# Mutational analysis of a minibinder against gamma-glutamylcyclotransferase

Target, gamma-glutamylcyclotransferase from Desulfobacterales: MNHERSKEEIDMTQSSSKNEAVYFAYGTLLDINGMKKYCPSAEPLGVMSLKGYRMGFAVCGADPSMGGCTLVEDPGNTLYGVLYSLSAKELADLEAASGVDKGLWGVIKITLTDDKGQQVPANTLTIPAPGGPYRPPETYTSPILVGARAWPLPAAYIKQLEEIIRNA

Starting binder: SKLEKKLAKEMEDTLVDIVENSGLTKKEEKGLRKLHAESMKELRKAAKAGDEKAMEDVAMDFFMLAAARRLRARKNR

Co-folded model of the target and the binder:
Amino acid sequence: MNHERSKEEIDMTQSSSKNEAVYFAYGTLLDINGMKKYCPSAEPLGVMSLKGYRMGFAVCGADPSMGGCTLVEDPGNTLYGVLYSLSAKELADLEAASGVDKGLWGVIKITLTDDKGQQVPANTLTIPAPGGPYRPPETYTSPILVGARAWPLPAAYIKQLEEIIRNA
Amino acid sequence: SKLEKKLAKEMEDTLVDIVENSGLTKKEEKGLRKLHAESMKELRKAAKAGDEKAMEDVAMDFFMLAAARRLRARKNR
């Protein structure tokens, strides 16, 4: 945990594909401070939308005390988040911390829409086998709203997130 | 293979679209062309191994990273 490498010196225009990655954040990592704590080299590429989903909370495995943010299919709804660029190692570390190797979260391929209406392919994390309703503590949900309010997300979407969190 | 040819064309079409339509600097274009060349090498390697999942993963990684570079170039304007 005592890495000394300067993350600001990674030149994304010069990196090979093996060194760079992207990640779409729609939950706790909407908070850029939290994102940079996990992935110090992360840089936001912009707000993106994802049609056909809403954000929700679910138990991620057999332990009902373990859960978090997930995508929930919801035709007609549009979810908003932030696309980050980061290192491939940082993404691998985030996936490991999310228990991807244990099936707690899983990588899902999605198509985002940017602010000019252009489609943007990306990966994100979802709970592939939800174990039931999860009621997150306020320490978990606070960065979701702090993050969401820091980005130019639609006001109606912010209200949707507040309702999801209140009703969890 | 048919899959390799299809993916190679899609990757090339993506490169051309970004280069022609995104206002890249010479440095940004050089970086994107390097990314494309490296991705094509990995695609050919996966194709030689007959590993279609790896071929699709290589192409998807290229599409994601190329779009990211387009988005970054747009922010820098």

All structures and outcomes were computed, and none was tested experimentally.

## Step 1. p.Asp17Leu and p.Ala67Met

Binder Asp17 (helix 1) had no stable target contact, while Ala67 (helix 3) grazed target Val120 and Pro121. The variant was predicted to be a much worse binder and was discarded. Leu17 made no lasting contact, and Met67 lay against target Gln118, Val120 and Pro121. The added contact did not explain the loss, which either mutation could have caused.

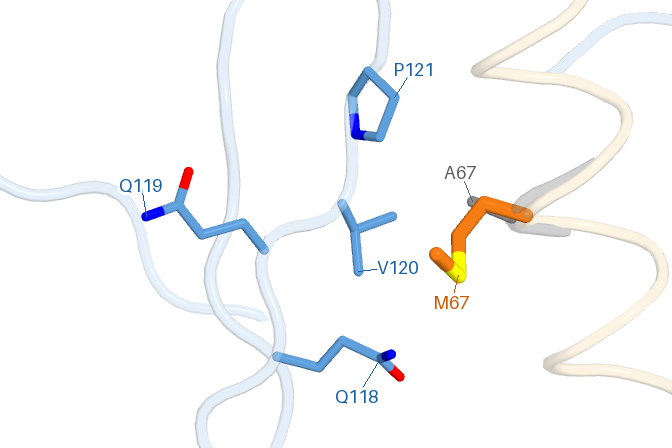
p.Ala67Met beside target Gln118, Val120 and Pro121, with the old side chain gray, the new one orange and target residues blue. Only one of the repeated predictions is pictured each time, with dashes for its possible hydrogen bonds; the text follows the consensus of the predictions, so the two can differ.

## Step 2. p.Ser39Thr and p.Leu71Gln

Binder Ser39 (helix 2) brushed target Ser17, and Leu71 (helix 3) rested on the hydrophobic strand residues Leu45, Met48 and Val120. The variant's predicted grip was about as tight as before, and it was not adopted. Thr39 still brushed Ser17. Gln71 retained only Met48 from that patch but hydrogen-bonded to target Asp114, possibly offsetting the lost packing.

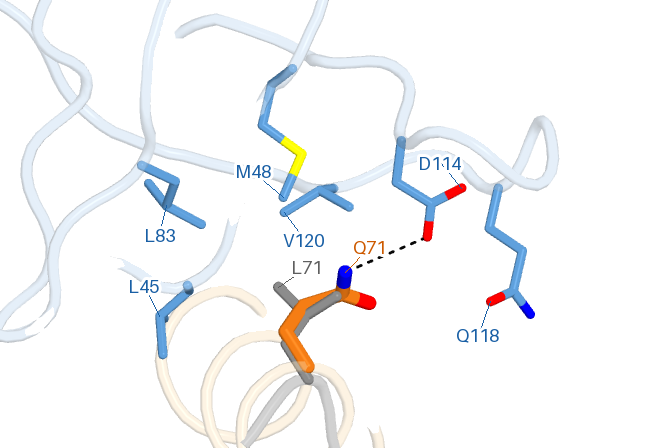
p.Leu71Gln with target Leu45, Met48, Asp114 and Val120.

## Step 3. p.Met64Trp and p.Leu65Asn

In helix 3, binder Met64 contacted target Val22, Pro121, Ala122 and Asn123, and Leu65 contacted Ser17, Glu20 and Ala21. Predicted affinity decreased sharply relative to the working design, which was retained. The variant could not be placed reliably. Tryptophan may have been too bulky against the strands, and asparagine offered less nonpolar surface than leucine.

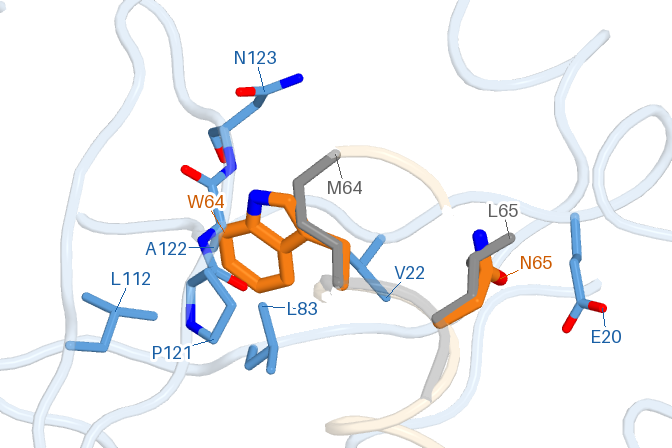
p.Met64Trp and p.Leu65Asn, laid onto the earlier pose, near target Glu20, Val22 and Pro121.

## Step 4. p.Arg69Phe and p.Arg70Leu

Binder Arg69 and Arg70 (helix 3) formed salt bridges with target Glu20 and Asp114, respectively. Modelled binding went down, and the pair was dropped. Phe69 met target Ser16, and Leu70 only skimmed Gln118. Binder Arg72 took over Glu20, but removing positive charge beside acidic residues probably carried a net cost.

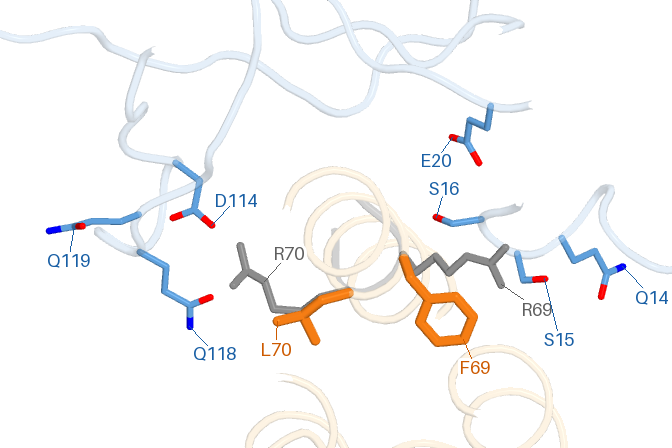
p.Arg69Phe and p.Arg70Leu with target Ser16, Glu20, Asp114 and Gln118.

## Step 5. p.Glu42Asp and p.Leu65Met

Binder Glu42 (helix 2) had no persistent partner, while Leu65 lay against target Ser17, Glu20 and Ala21. In the prediction, the variant performed like the working design and did not replace it. Asp42 formed a salt bridge with target Lys18, and Met65 contacted Glu20, Ala21 and Val22. Both mutations preserved side-chain character, which may explain their tolerance.

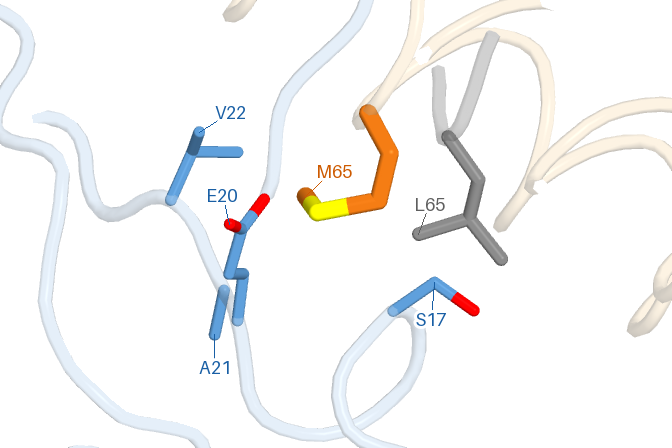
p.Leu65Met with target Ser17, Glu20, Ala21 and Val22.

## Step 6. p.Gly31Asn and p.Arg72Phe

Binder Gly31 (helix 2) made no stable contact. Arg72 (helix 3) leaned on target Leu45 and hydrogen-bonded to Ser85. Predicted binding dropped steeply, and the variant was set aside. Asn31 found no partner, while Phe72 touched target Thr13, Ser16 and Leu45. The ring could not replace the hydrogen bond, a possible cause alongside contacts lost by binder Glu38, Leu65 and Lys75.

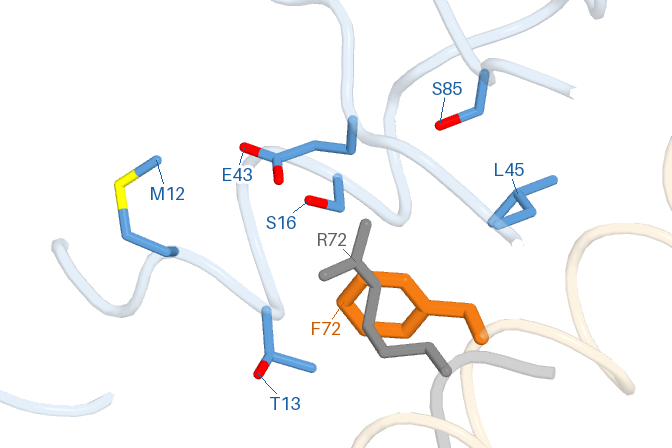
p.Arg72Phe with target Thr13, Ser16, Leu45 and Ser85.

## Step 7. p.Glu10Gln and p.Met64Ile

Binder Glu10 (helix 1) had no lasting contact, and Met64 covered target Val22 and Pro121 to Asn123. The variant was predicted to be a better binder and became the working design. Gln10 remained unengaged, while Ile64 kept Val22, Pro121 and Ala122. Binder Asp61 gained a salt bridge with target Lys109, and Ala67 settled against Pro121. The shorter, branched isoleucine may have seated the helix more closely, although its effect was not isolated.

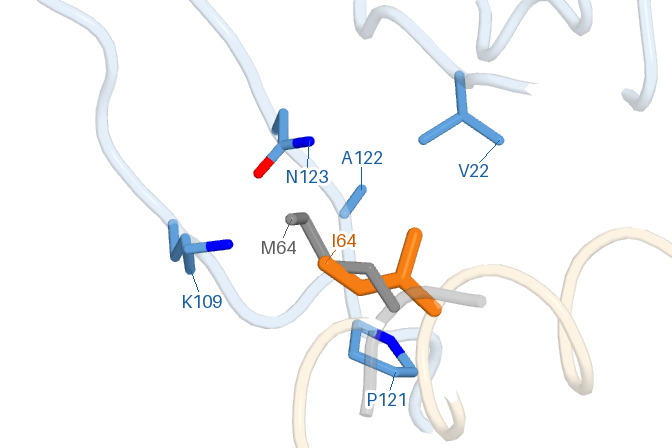
p.Met64Ile with target Val22, Lys109, Pro121 and Ala122.

## Step 8. p.Ile64Leu and p.Leu65Phe

Binder Ile64 sat on target Val22, Pro121 and Ala122, and Leu65 on Ser17 and Glu20. The predicted grip was far looser than before, so neither mutation was kept. No dependable binding position emerged. Altered branching at 64 or a rigid ring at 65 may have disturbed the fit.

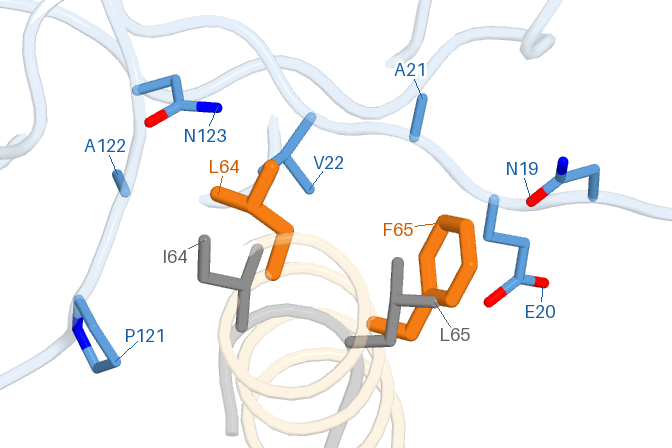
p.Ile64Leu and p.Leu65Phe near target Glu20, Val22 and Pro121.

## Step 9. p.Lys45Ala and p.Phe63Ala

Binder Lys45 (helix 2) had no regular target contact, and Phe63 (helix 3) only grazed target Pro121. Predicted affinity increased, and this variant became the working design. The alanines left those contacts unchanged, so the interface did not explain the gain. Alanine's preference for helices may have contributed.

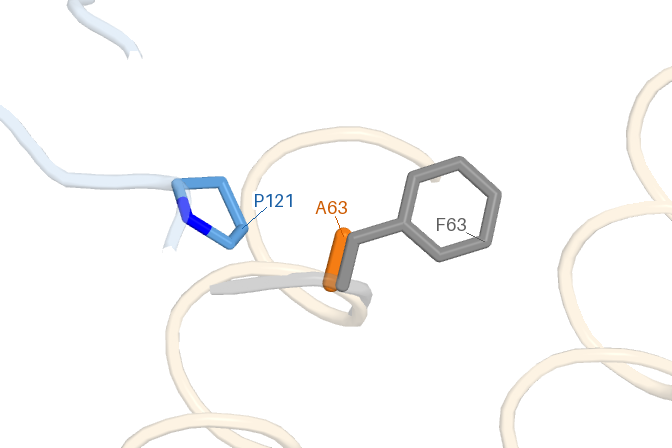
p.Phe63Ala beside target Pro121.

## Step 10. p.Glu38Leu and p.Leu71Gly

Binder Glu38 (helix 2) lightly touched target Ser17, while Leu71 covered Leu45, Met48 and Val120. Modelled binding went down markedly, and the variant was discarded. Its placement was uncertain. Unlike the glutamine tolerated earlier, glycine left no side chain for this patch and could have weakened the helix, though Leu38 may also have mattered.

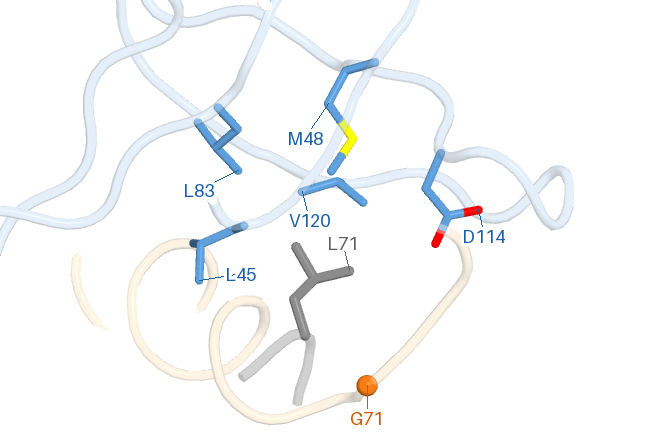
p.Leu71Gly, laid onto the earlier pose, with target Leu45, Met48 and Val120.

## Step 11. p.Ile64Leu and p.Arg72Tyr

Binder Ile64 contacted target Val22, Pro121 and Ala122, and Arg72 hydrogen-bonded to Ser85. The variant was predicted to underperform the working design by a wide margin and was dropped. No credible complex resulted. Both Leu64 and an aromatic residue at 72 had accompanied earlier losses, so either could have been responsible.

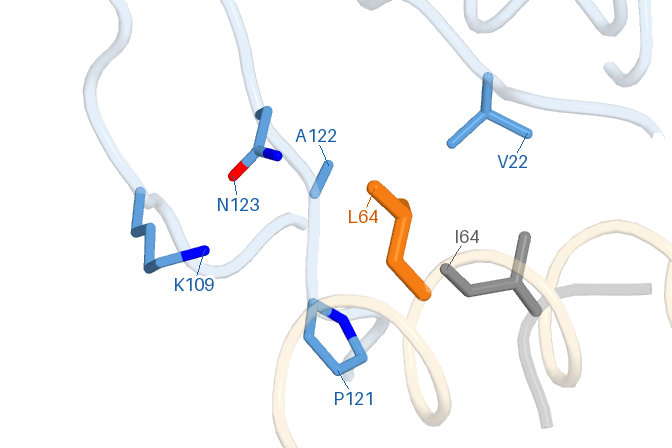
p.Ile64Leu with target Val22, Pro121 and Ala122.

## Step 12. p.Ala68Trp and p.Arg69Lys

Binder Ala68 (helix 3) skimmed target Val22 and Leu45, and Arg69 paired with Glu20. Binding fell heavily in the model, leaving the working design unchanged. The variant had no reliable placement. Because lysine preserved the charge, crowding by tryptophan seemed the likelier cause.

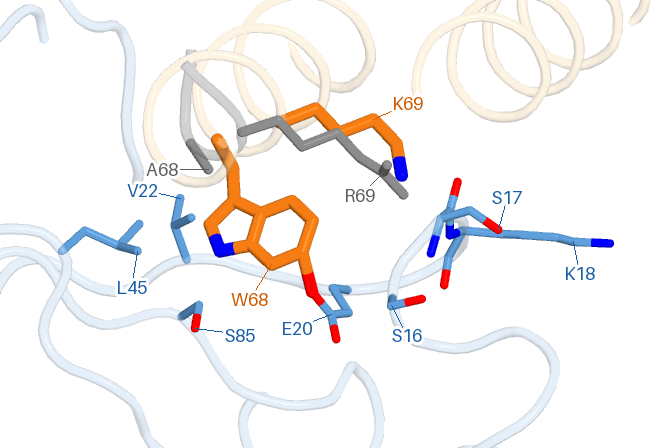
p.Ala68Trp and p.Arg69Lys near target Glu20, Val22 and Leu45.

## Step 13. p.Leu35Ile and p.Glu38Gln

In helix 2, binder Leu35 no longer had a stable contact, and Glu38 brushed target Ser17. The variant was predicted to be a far worse binder and was not retained. Ile35 grazed target Ser17 and Glu20, while Gln38 had no consistent partner. These minor contact changes did not account for the loss.

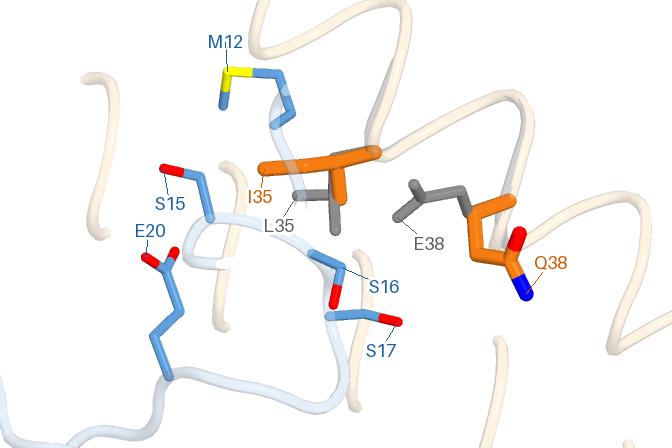
p.Leu35Ile and p.Glu38Gln near target Ser17 and Glu20, with the old binder laid onto the new pose.

## Step 14. p.Ile64Trp and p.Arg70Asn

Binder Ile64 rested on target Val22, Pro121 and Ala122, while Arg70 now only brushed Gln118. The modelled grip was much looser, and the variant was set aside. It could not be positioned with confidence. As in step 3, tryptophan was plausibly too large for position 64.

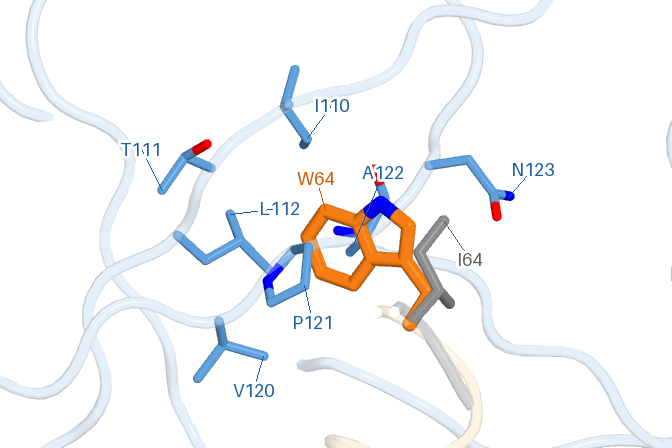
p.Ile64Trp, laid onto the earlier pose, near target Pro121, Ala122 and Asn123.

## Step 15. p.Asp61Ser and p.Ile64His

Binder Asp61 (helix 3) formed a salt bridge with target Lys109, beside the contact of Ile64 with Val22, Pro121 and Ala122. Predicted affinity decreased greatly, and the pair was discarded. The binding geometry was unresolved. Serine removed the charge and histidine brought a polar ring to a nonpolar patch, either of which could have been costly.

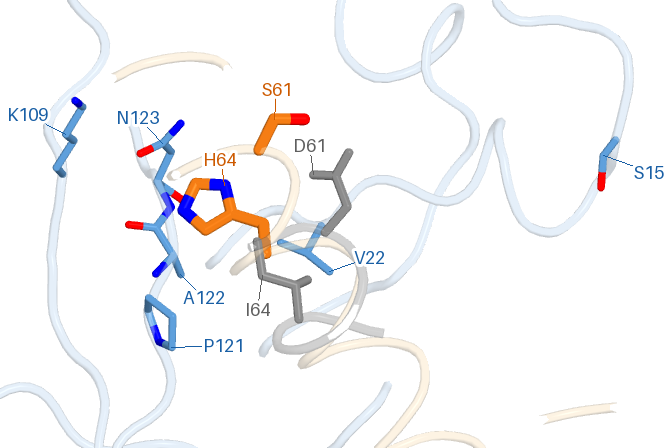
p.Asp61Ser and p.Ile64His near target Val22, Lys109 and Pro121.

## Step 16. p.Ile64Leu and p.Arg74Tyr

Binder Ile64 occupied the same patch. Arg74 (helix 3) formed salt bridges with target Asp114 and Asp115 and lay along Lys116. Computed binding went far down, and the working design stood. No trustworthy arrangement was found. Tyrosine could not supply the positive charge, but the recurring losses with Leu64 also implicated that mutation.

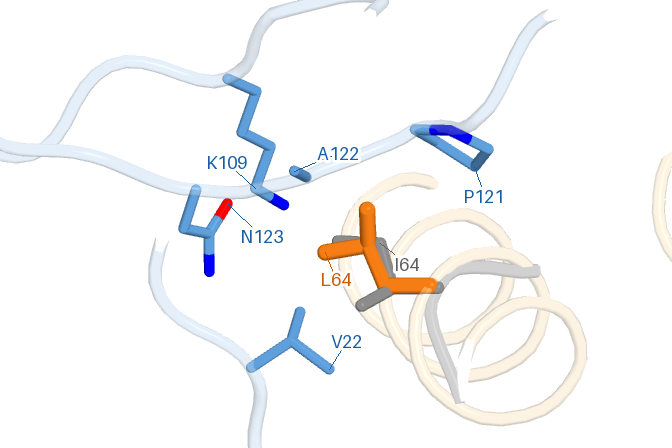
p.Ile64Leu with target Val22, Pro121 and Ala122.

## Step 17. p.Ala68Thr and p.Arg69Glu

Binder Ala68 lightly touched target Val22 and Leu45, and Arg69 bridged to Glu20. The variant greatly underperformed the working design in the prediction and was dropped. Thr68 contacted target Leu45, while Glu69 had no stable partner. Binder Arg72 paired with Glu20, and Asp61 lost target Lys109. Repulsion from Glu20 or added bulk at 68 may have shifted the helix.

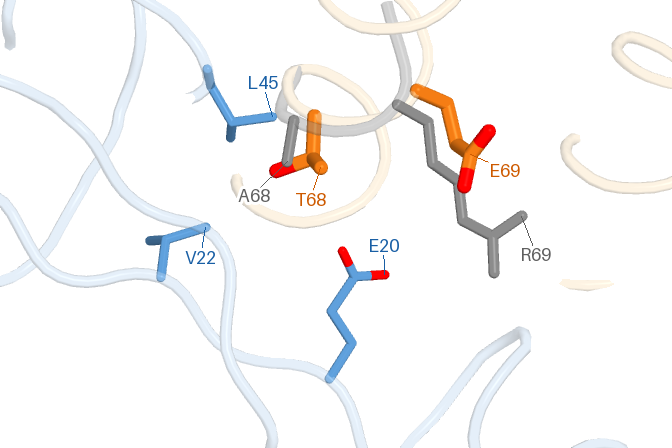
p.Ala68Thr and p.Arg69Glu with target Glu20, Val22 and Leu45.

## Final design and target preferences

The best design came from step 9 and carried p.Glu10Gln, p.Lys45Ala, p.Phe63Ala and p.Met64Ile. It was predicted to bind far better than the starting binder, with a confidently modelled interface.

Final binder: SKLEKKLAKQMEDTLVDIVENSGLTKKEEKGLRKLHAESMKELRAAAKAGDEKAMEDVAMDFAILAAARRLRARKNR

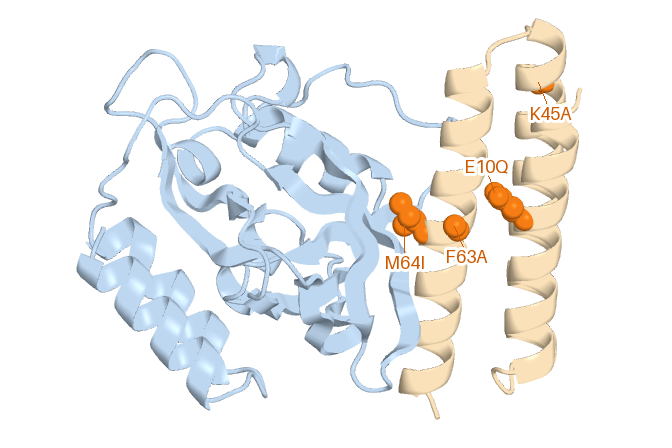
The final complex, with the target pale blue, the binder pale orange and mutated side chains as orange spheres.

The predictions favored binder helix 3 lying against the target's strands, although mutations were always paired and individual preferences remained inferences. The nonpolar center suited Ile64 on target Val22, Pro121 and Ala122, Leu65 beside Glu20, and Leu71 on Leu45, Met48 and Val120. Met65 and Gln71 appeared tolerable, and small alanines were favored at 63, 67 and 68.

Around this center, the predictions favored complementary charges: binder Glu42 with target Lys18, Asp61 with Lys109, Arg69 with Glu20, and Arg74 with Asp114 and Asp115. Binder Arg72 and Lys75 added hydrogen bonds to target Ser85 and the Pro44 backbone. They disfavored variants with leucine, histidine or tryptophan at 64, larger residues at 67 or 68, glycine at 71, aromatic residues at 72 or 74, or replacements of Glu38 or Arg69.